The target is a short-chain dehydrogenase from the Terrabacteria group.

Target sequence: MINTGSVNGLRGNKSLIDYSATKGAVHTLTFSLAQALLDRGIRVNCVAPGPVWTPLTPATFPPERVETFGEQVPMDRAAQPDEIAPSYVFFAADQLSSYYTGEVLAPLGGETTPG

Starting minibinder sequence: SNLSPEQMAELKEEIRAMIDEFFEENAPGVSVDTQIVPLRDEDGGQVLRITLDLVDADGDEIEEELFFLRFPPN

All structures here are computed rather than measured, so every effect on binding should be read as a prediction.

The first candidate combines Asp41Met and Leu69Asp in the binder, and its predicted affinity is lower than that of the starting design, which remains the baseline. Leu69, in the binder's third strand, rests against target Ile42 and Val44, whereas aspartate only grazes Ile42 and Arg43. Met41, in the first strand, makes firmer contact with target Ala92, but the binder shifts and its Glu63 loses target Tyr19, Thr22 and Lys23. A charge facing a hydrophobic patch is the likelier cause, although the two substitutions are not separated.

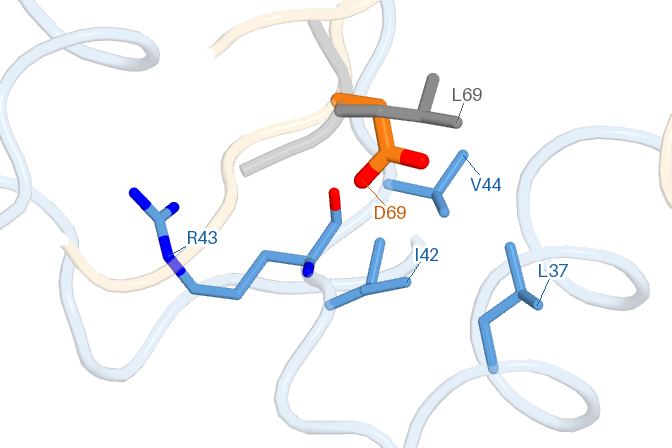
Leu69Asp near target Ile42, Arg43 and Val44, with the old side chain in gray, the new one in orange and target residues in blue. Each close-up shows one of several predicted models, with close polar atoms joined by dashes; only those that persist from model to model count as bonds in the text.

Leu54Ile with Glu63Phe is predicted to be tolerated, with no clear gain. In the binder's second strand, Ile54 touches target Thr22 as leucine does. In the following loop, Phe63 gives up the salt bridge to target Lys23 but lies against that residue and Val26, while keeping Tyr19 and Thr22. The added packing may offset the lost charge pair. Neither substitution is carried forward.

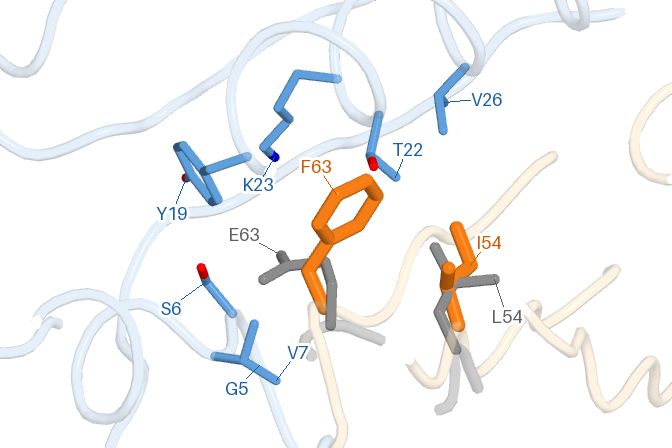
Glu63Phe and Leu54Ile with target Tyr19, Thr22, Lys23 and Val26.

Pairing Glu63Ala with Leu66Gly is predicted to diminish binding. Binder Ala63 still reaches target Tyr19 but loses Thr22 and the Lys23 salt bridge. In the third strand, Gly66 keeps the backbone hydrogen bond to target Val47 but has no side chain to set against Tyr88, and binder Phe68 loses contact with Val47. Both substitutions remove contact surface, and glycine may also loosen the strand, so either could contribute.

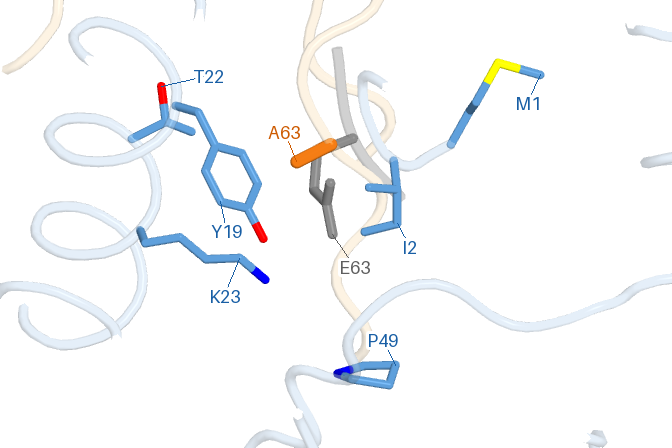
Glu63Ala beside target Tyr19, Thr22 and Lys23.

Asp43Glu leaves predicted affinity essentially unchanged. The aspartate lies in a binder loop with no persistent target contact, and the longer glutamate only brushes target Gln95. A conservative change at the edge of the interface appears to matter little, and the baseline keeps Asp43.

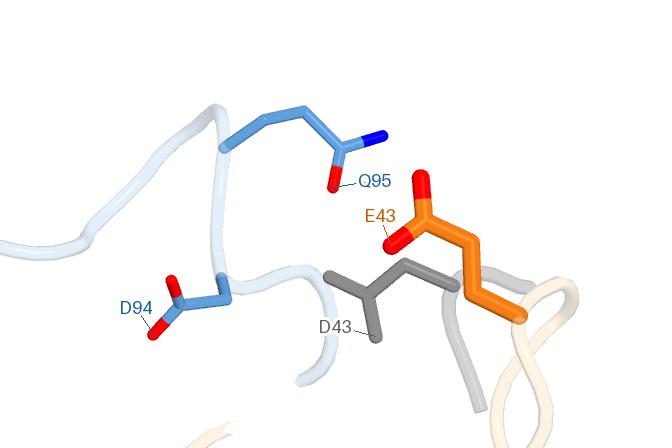
Asp43Glu near target Asp94 and Gln95.

The candidate carrying Asn26Asp and Pro72Asn is predicted to bind about as tightly as the baseline. Position 26, in the binder's first helix, has no lasting target contact with either side chain. In the C-terminal loop, Asn72 replaces proline's packing against target Gly41 with a backbone hydrogen bond to the same residue. Elsewhere, binder Leu11 gains target Ile42 while binder Phe68 loses target Val47. These exchanges seem to balance, and the pair is not retained.

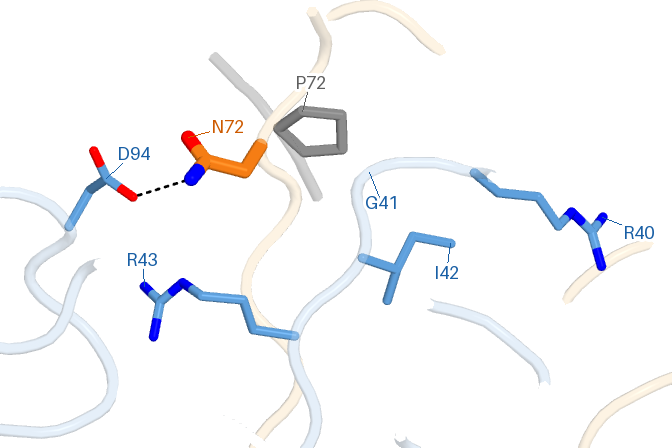
Pro72Asn alongside target Arg40, Gly41, Ile42 and Arg43.

Asp58His is expected neither to help nor to hurt. The aspartate in this binder loop forms a salt bridge with target Lys14, whereas histidine finds no stable partner. Binder Glu63 also loses its contact with target Thr22. The Lys14 pairing therefore seems to contribute little, as is common when charged groups can interact with water instead.

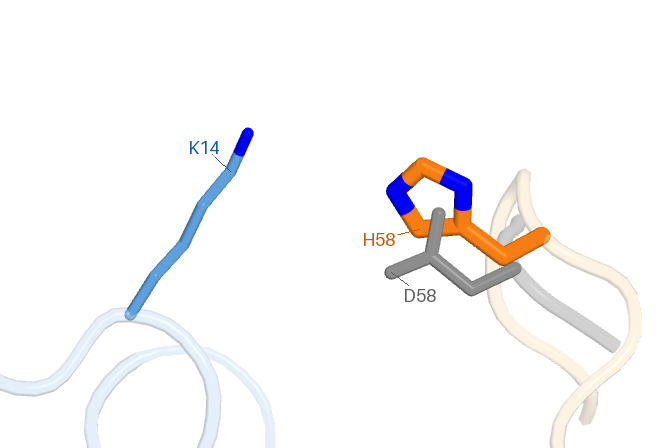
Asp58His and target Lys14.

Together, Leu66Met and Phe67Arg are predicted to be damaging. In the baseline, binder Phe67 sits against target Val26, Leu29, Thr30 and Cys46, while Leu66 contacts target Tyr88 and bonds to the backbone of Val47. In the candidate, the two positions roughly trade partners: Met66 takes Val26, Leu29 and Thr30, and Arg67 moves to Tyr88. The binder shifts, position 66 loses its backbone bond, and Glu63 loses its target contacts. A plausible reading is that this largely nonpolar site accommodates arginine poorly and the strand rearranges to move the charge away, although methionine's share is unknown.

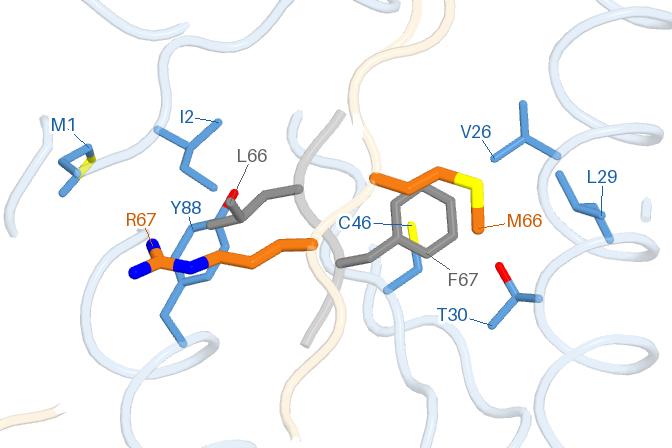
Phe67Arg and Leu66Met among target Val26, Leu29, Thr30, Cys46 and Tyr88.

With Asp43Asn and Leu66Glu, the binder is predicted to bind more weakly. Asn43 makes only glancing contact with target Gln95, much as the tolerated glutamate does. Glu66 preserves the backbone bond to target Val47 but loses Tyr88, and binder Phe68 again comes away from Val47. Position 66 is the more probable source of the loss, which suggests that backbone pairing needs support from leucine's nonpolar contact with the tyrosine ring.

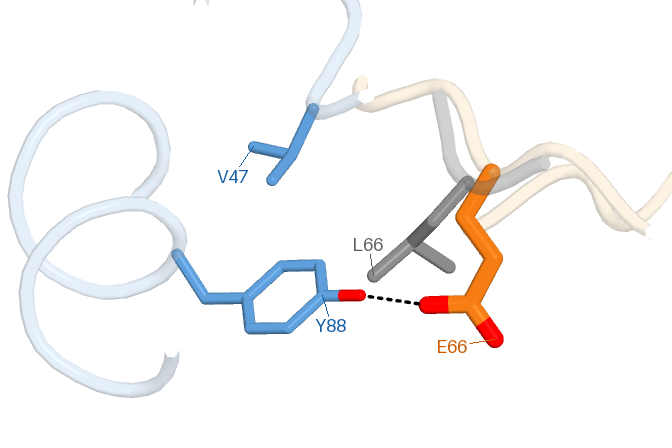
Leu66Glu next to target Val47 and Tyr88.

The combination of Leu11Lys and Phe71Met is expected to hurt. Leu11, in the binder's first helix, lightly contacts target Leu37, Arg40 and Ile42, and lysine there puts a positive charge close to Arg40. In the C-terminal loop, Met71 retains phenylalanine's contact with target Ile42. Charge repulsion is a reasonable explanation, but a cost from removing the aromatic ring cannot be excluded.

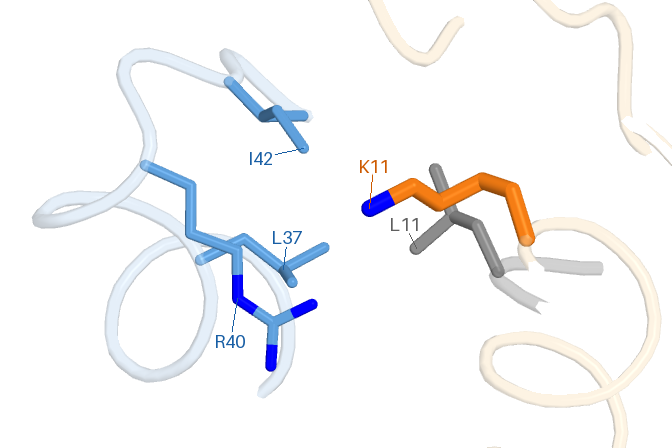
Leu11Lys near target Leu37, Arg40 and Ile42.

Arg70Met is predicted to be tolerated without improving on the baseline. Arg70, in the binder's third strand, pairs with the backbone of target Arg43 and lies against that residue despite their like charges. Methionine keeps the bond and the packing, removes the repulsion, and adds contacts with target Ala92, Ala93 and Asp94, while binder Glu63 loses target Tyr19. The contacts do not readily explain why this apparently favorable change brings no gain.

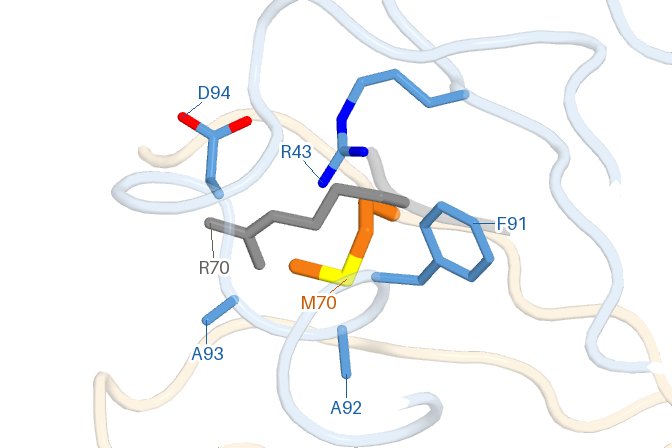
Arg70Met with target Arg43, Ala92, Ala93 and Asp94.

Predicted affinity stays level with Asn26Ser and Glu63Asp. Binder Ser26, like the asparagine it replaces, has no consistent target partner. The shorter Asp63 no longer reaches target Tyr19 but maintains the Thr22 contact and the Lys23 salt bridge. The Tyr19 contact thus appears dispensable at this position.

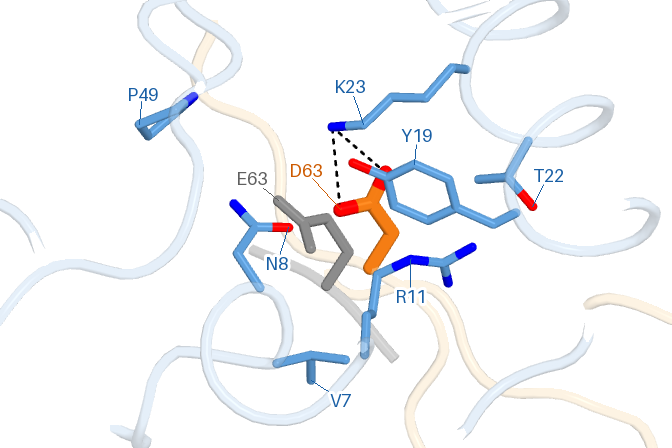
Glu63Asp near target Tyr19, Thr22 and Lys23.

Ile19Leu alone is predicted to diminish binding sharply. Both side chains, in the binder's first helix, contact target Leu29. With leucine, however, the binder shifts: its Leu66 loses the backbone bond to target Val47, and its Glu63 loses target Tyr19 and the Lys23 salt bridge. The local contact does not account for so large an effect. One possibility is that isoleucine's branching helps position the helix so that helix and strand can engage the target together.

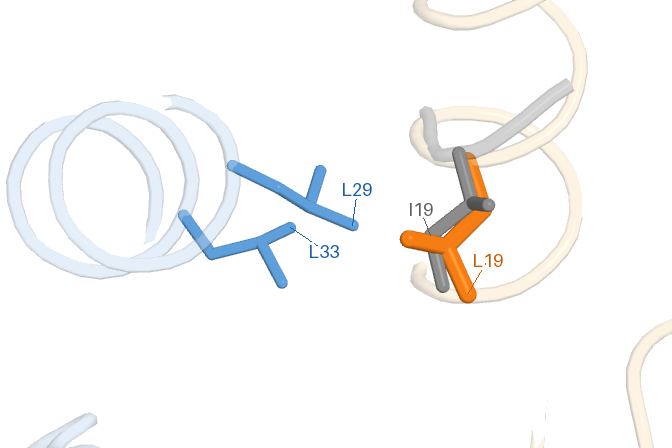
Ile19Leu near target Leu29 and Leu33, with the old binder superimposed on the new pose.

Asp43Arg plus Arg70His has little net effect on predicted binding. The binder's new Arg43 rests against target Gln95. His70 retains the backbone bond and packing with target Arg43, removes the like-charge pairing, contacts Ala92 and Asp94, and hydrogen bonds to the backbone of target Phe91. In return, binder Glu63, Phe67 and Phe68 lose target Tyr19, Val26 and Val47, respectively, which may cancel the gains. The starting design is still the baseline.

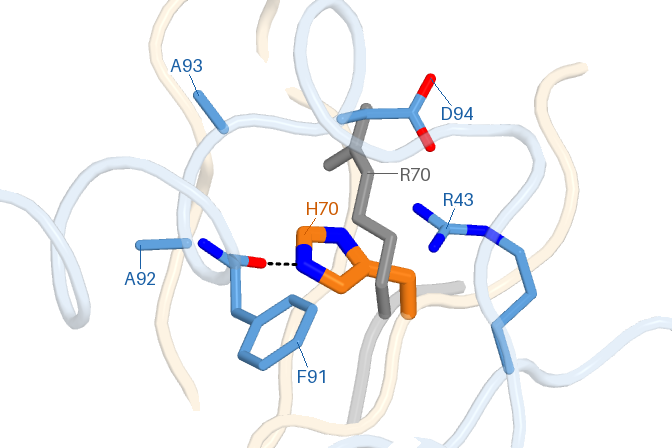
Arg70His beside target Arg43, Phe91, Ala92 and Asp94.

Phe22Thr is predicted to boost binding, and this candidate becomes the baseline. Threonine, in the binder's first helix, contacts the same target residues as phenylalanine: Ala25, Thr28 and Leu29. The differences arise along the helix, where binder Ile15 gains target Leu33 and binder Met18 gains target Ser32 and Ala36, although binder Phe23 loses Leu29. The compact, beta-branched side chain probably lets the binder's helix settle more fully against the target's helix than the bulky ring allows.

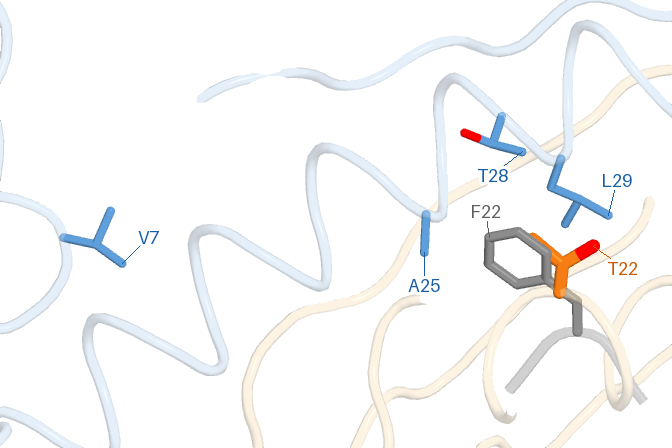
Phe22Thr facing target Ala25, Thr28 and Leu29.

Adding Ile62Leu and Glu65Pro to this baseline is predicted to be advantageous, and both are carried forward with Phe22Thr. They lie in the binder loop leading into the third strand. Ile62 contacts target Tyr19 and hydrogen bonds through its backbone to target Arg11, whereas Leu62 lies against the target's Thr22. Pro65 keeps glutamate's contact with target Val26. Farther along, binder Phe68 gains target Ala92 and binder Pro73 loses target Asp94. Proline may stiffen the approach to the strand and suit the nonpolar valine better than a carboxylate does, but the gain cannot be assigned to either substitution alone.

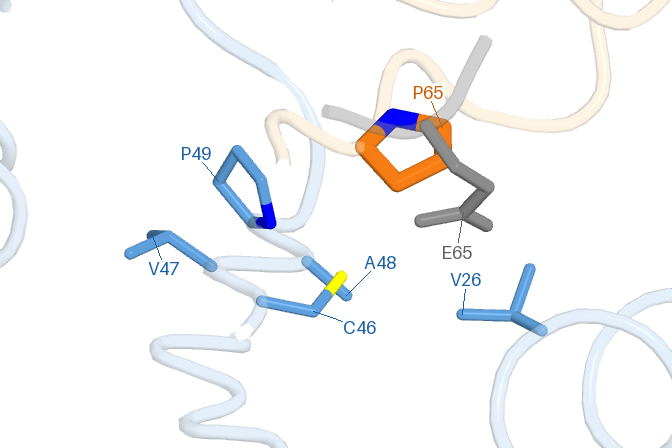
Glu65Pro with target Val26, Cys46, Val47, Ala48 and Pro49.

Leu69Asp, now introduced by itself, gives a much lower predicted affinity than the updated baseline. Binder Leu69 nestles among target Leu37, Ile42 and Val44. Aspartate holds no stable contact with the target, and the binder adopts a different pose altogether. This candidate isolates the substitution and supports the inference that the hydrophobic patch cannot compensate a carboxylate for the water it would have to shed.

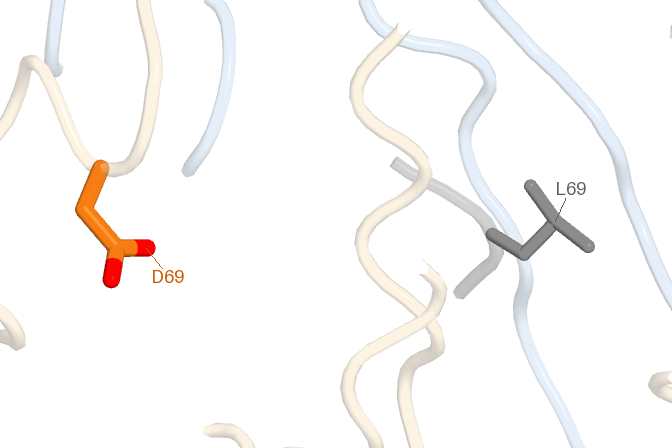
Leu69Asp with the old binder superimposed on the new pose and no target residue near enough to be shown.

The Phe68Tyr candidate is predicted to bind about as well as the baseline. In the binder's third strand, tyrosine reproduces phenylalanine's backbone bond to target Asn45 and its contacts with Tyr88, Phe91 and Ala92. The shared aromatic ring seems to be what the site uses, and the added hydroxyl brings no evident benefit. Phe68 is retained.

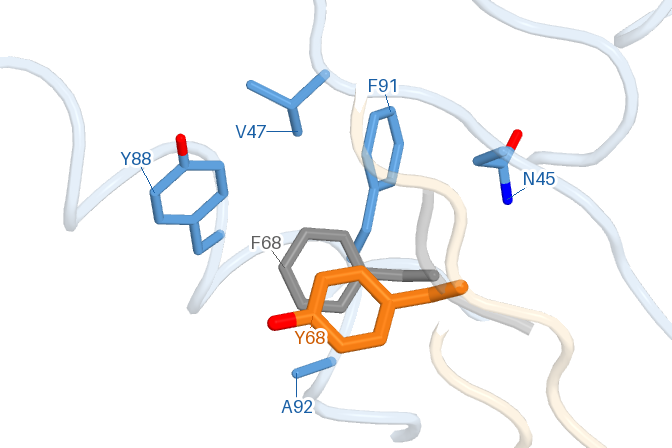
Phe68Tyr among target Asn45, Tyr88, Phe91 and Ala92.

Thr22Leu with Pro72Asp is predicted to be severely damaging. Binder Leu22 keeps target Leu29 and reaches Ser32 but leaves Ala25 and Thr28. Asp72 stays against target Gly41 and adds a backbone bond to it. Along the third strand, Phe68 loses target Phe91 and Ala92, and Leu69 loses target Leu37. Since the larger phenylalanine does contact Ala25 and Thr28 from position 22, any misfit of leucine is probably a matter of shape as well as size. The earlier tolerance of Asn72 points toward position 22, but aspartate adds a charge and may share the responsibility. Neither substitution is kept.

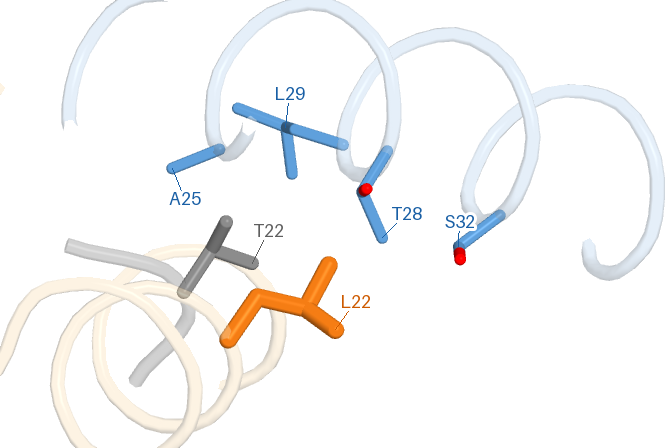
Thr22Leu near target Ala25, Thr28, Leu29 and Ser32.

The best design overall carries Phe22Thr, Ile62Leu and Glu65Pro. Its predicted affinity is much higher than that of the starting design, and its interface is modeled with confidence.

Final binder sequence: SNLSPEQMAELKEEIRAMIDETFEENAPGVSVDTQIVPLRDEDGGQVLRITLDLVDADGDELEEPLFFLRFPPN

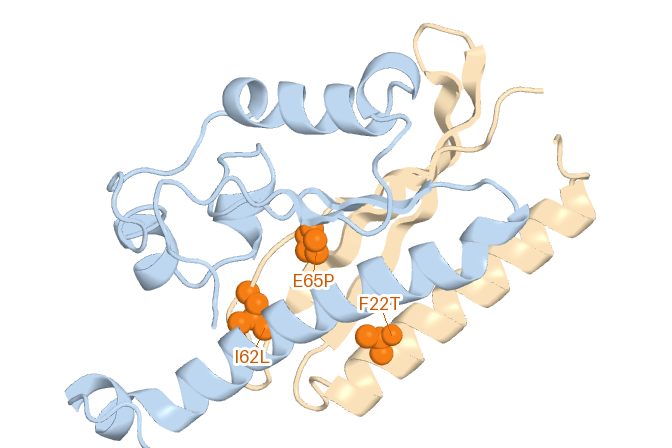
The whole final complex, with the target in pale blue, the binder in pale orange and the side chains that differ from the start as orange spheres.

The predictions favor a binder that engages this target with both a strand and a helix. In the strand, binder positions 66, 68 and 70 form backbone hydrogen bonds with target Val47, Asn45 and Arg43. Nonpolar side chains support that pairing: Leu66 against target Tyr88, Phe67 against Leu29, Thr30 and Cys46, phenylalanine or tyrosine at 68 against Tyr88, Phe91 and Ala92, and Leu69 against Leu37, Ile42 and Val44. In the helix, the preferred residues are isoleucine at 19 and a compact threonine at 22, with Ile15 and Met18 extending the contact along the target's helix. Leu62 and Pro65 are favored as a pair in the binder loop before the strand.

The predictions argue against charge within the strand's hydrophobic contacts, most directly at binder position 69 and, from paired substitutions, at 66 and 67. They also disfavor leucine at 19 and, with less certain attribution, leucine at 22, glycine at 66 and lysine at 11 near target Arg40. Binder positions 26, 43, 54, 58, 63, 70 and 72 each accept at least one alternative without a clear predicted gain or loss. Overall, the modeled interface appears to depend more on well-fitted nonpolar packing and intact strand pairing than on individual salt bridges or added contacts at its edge.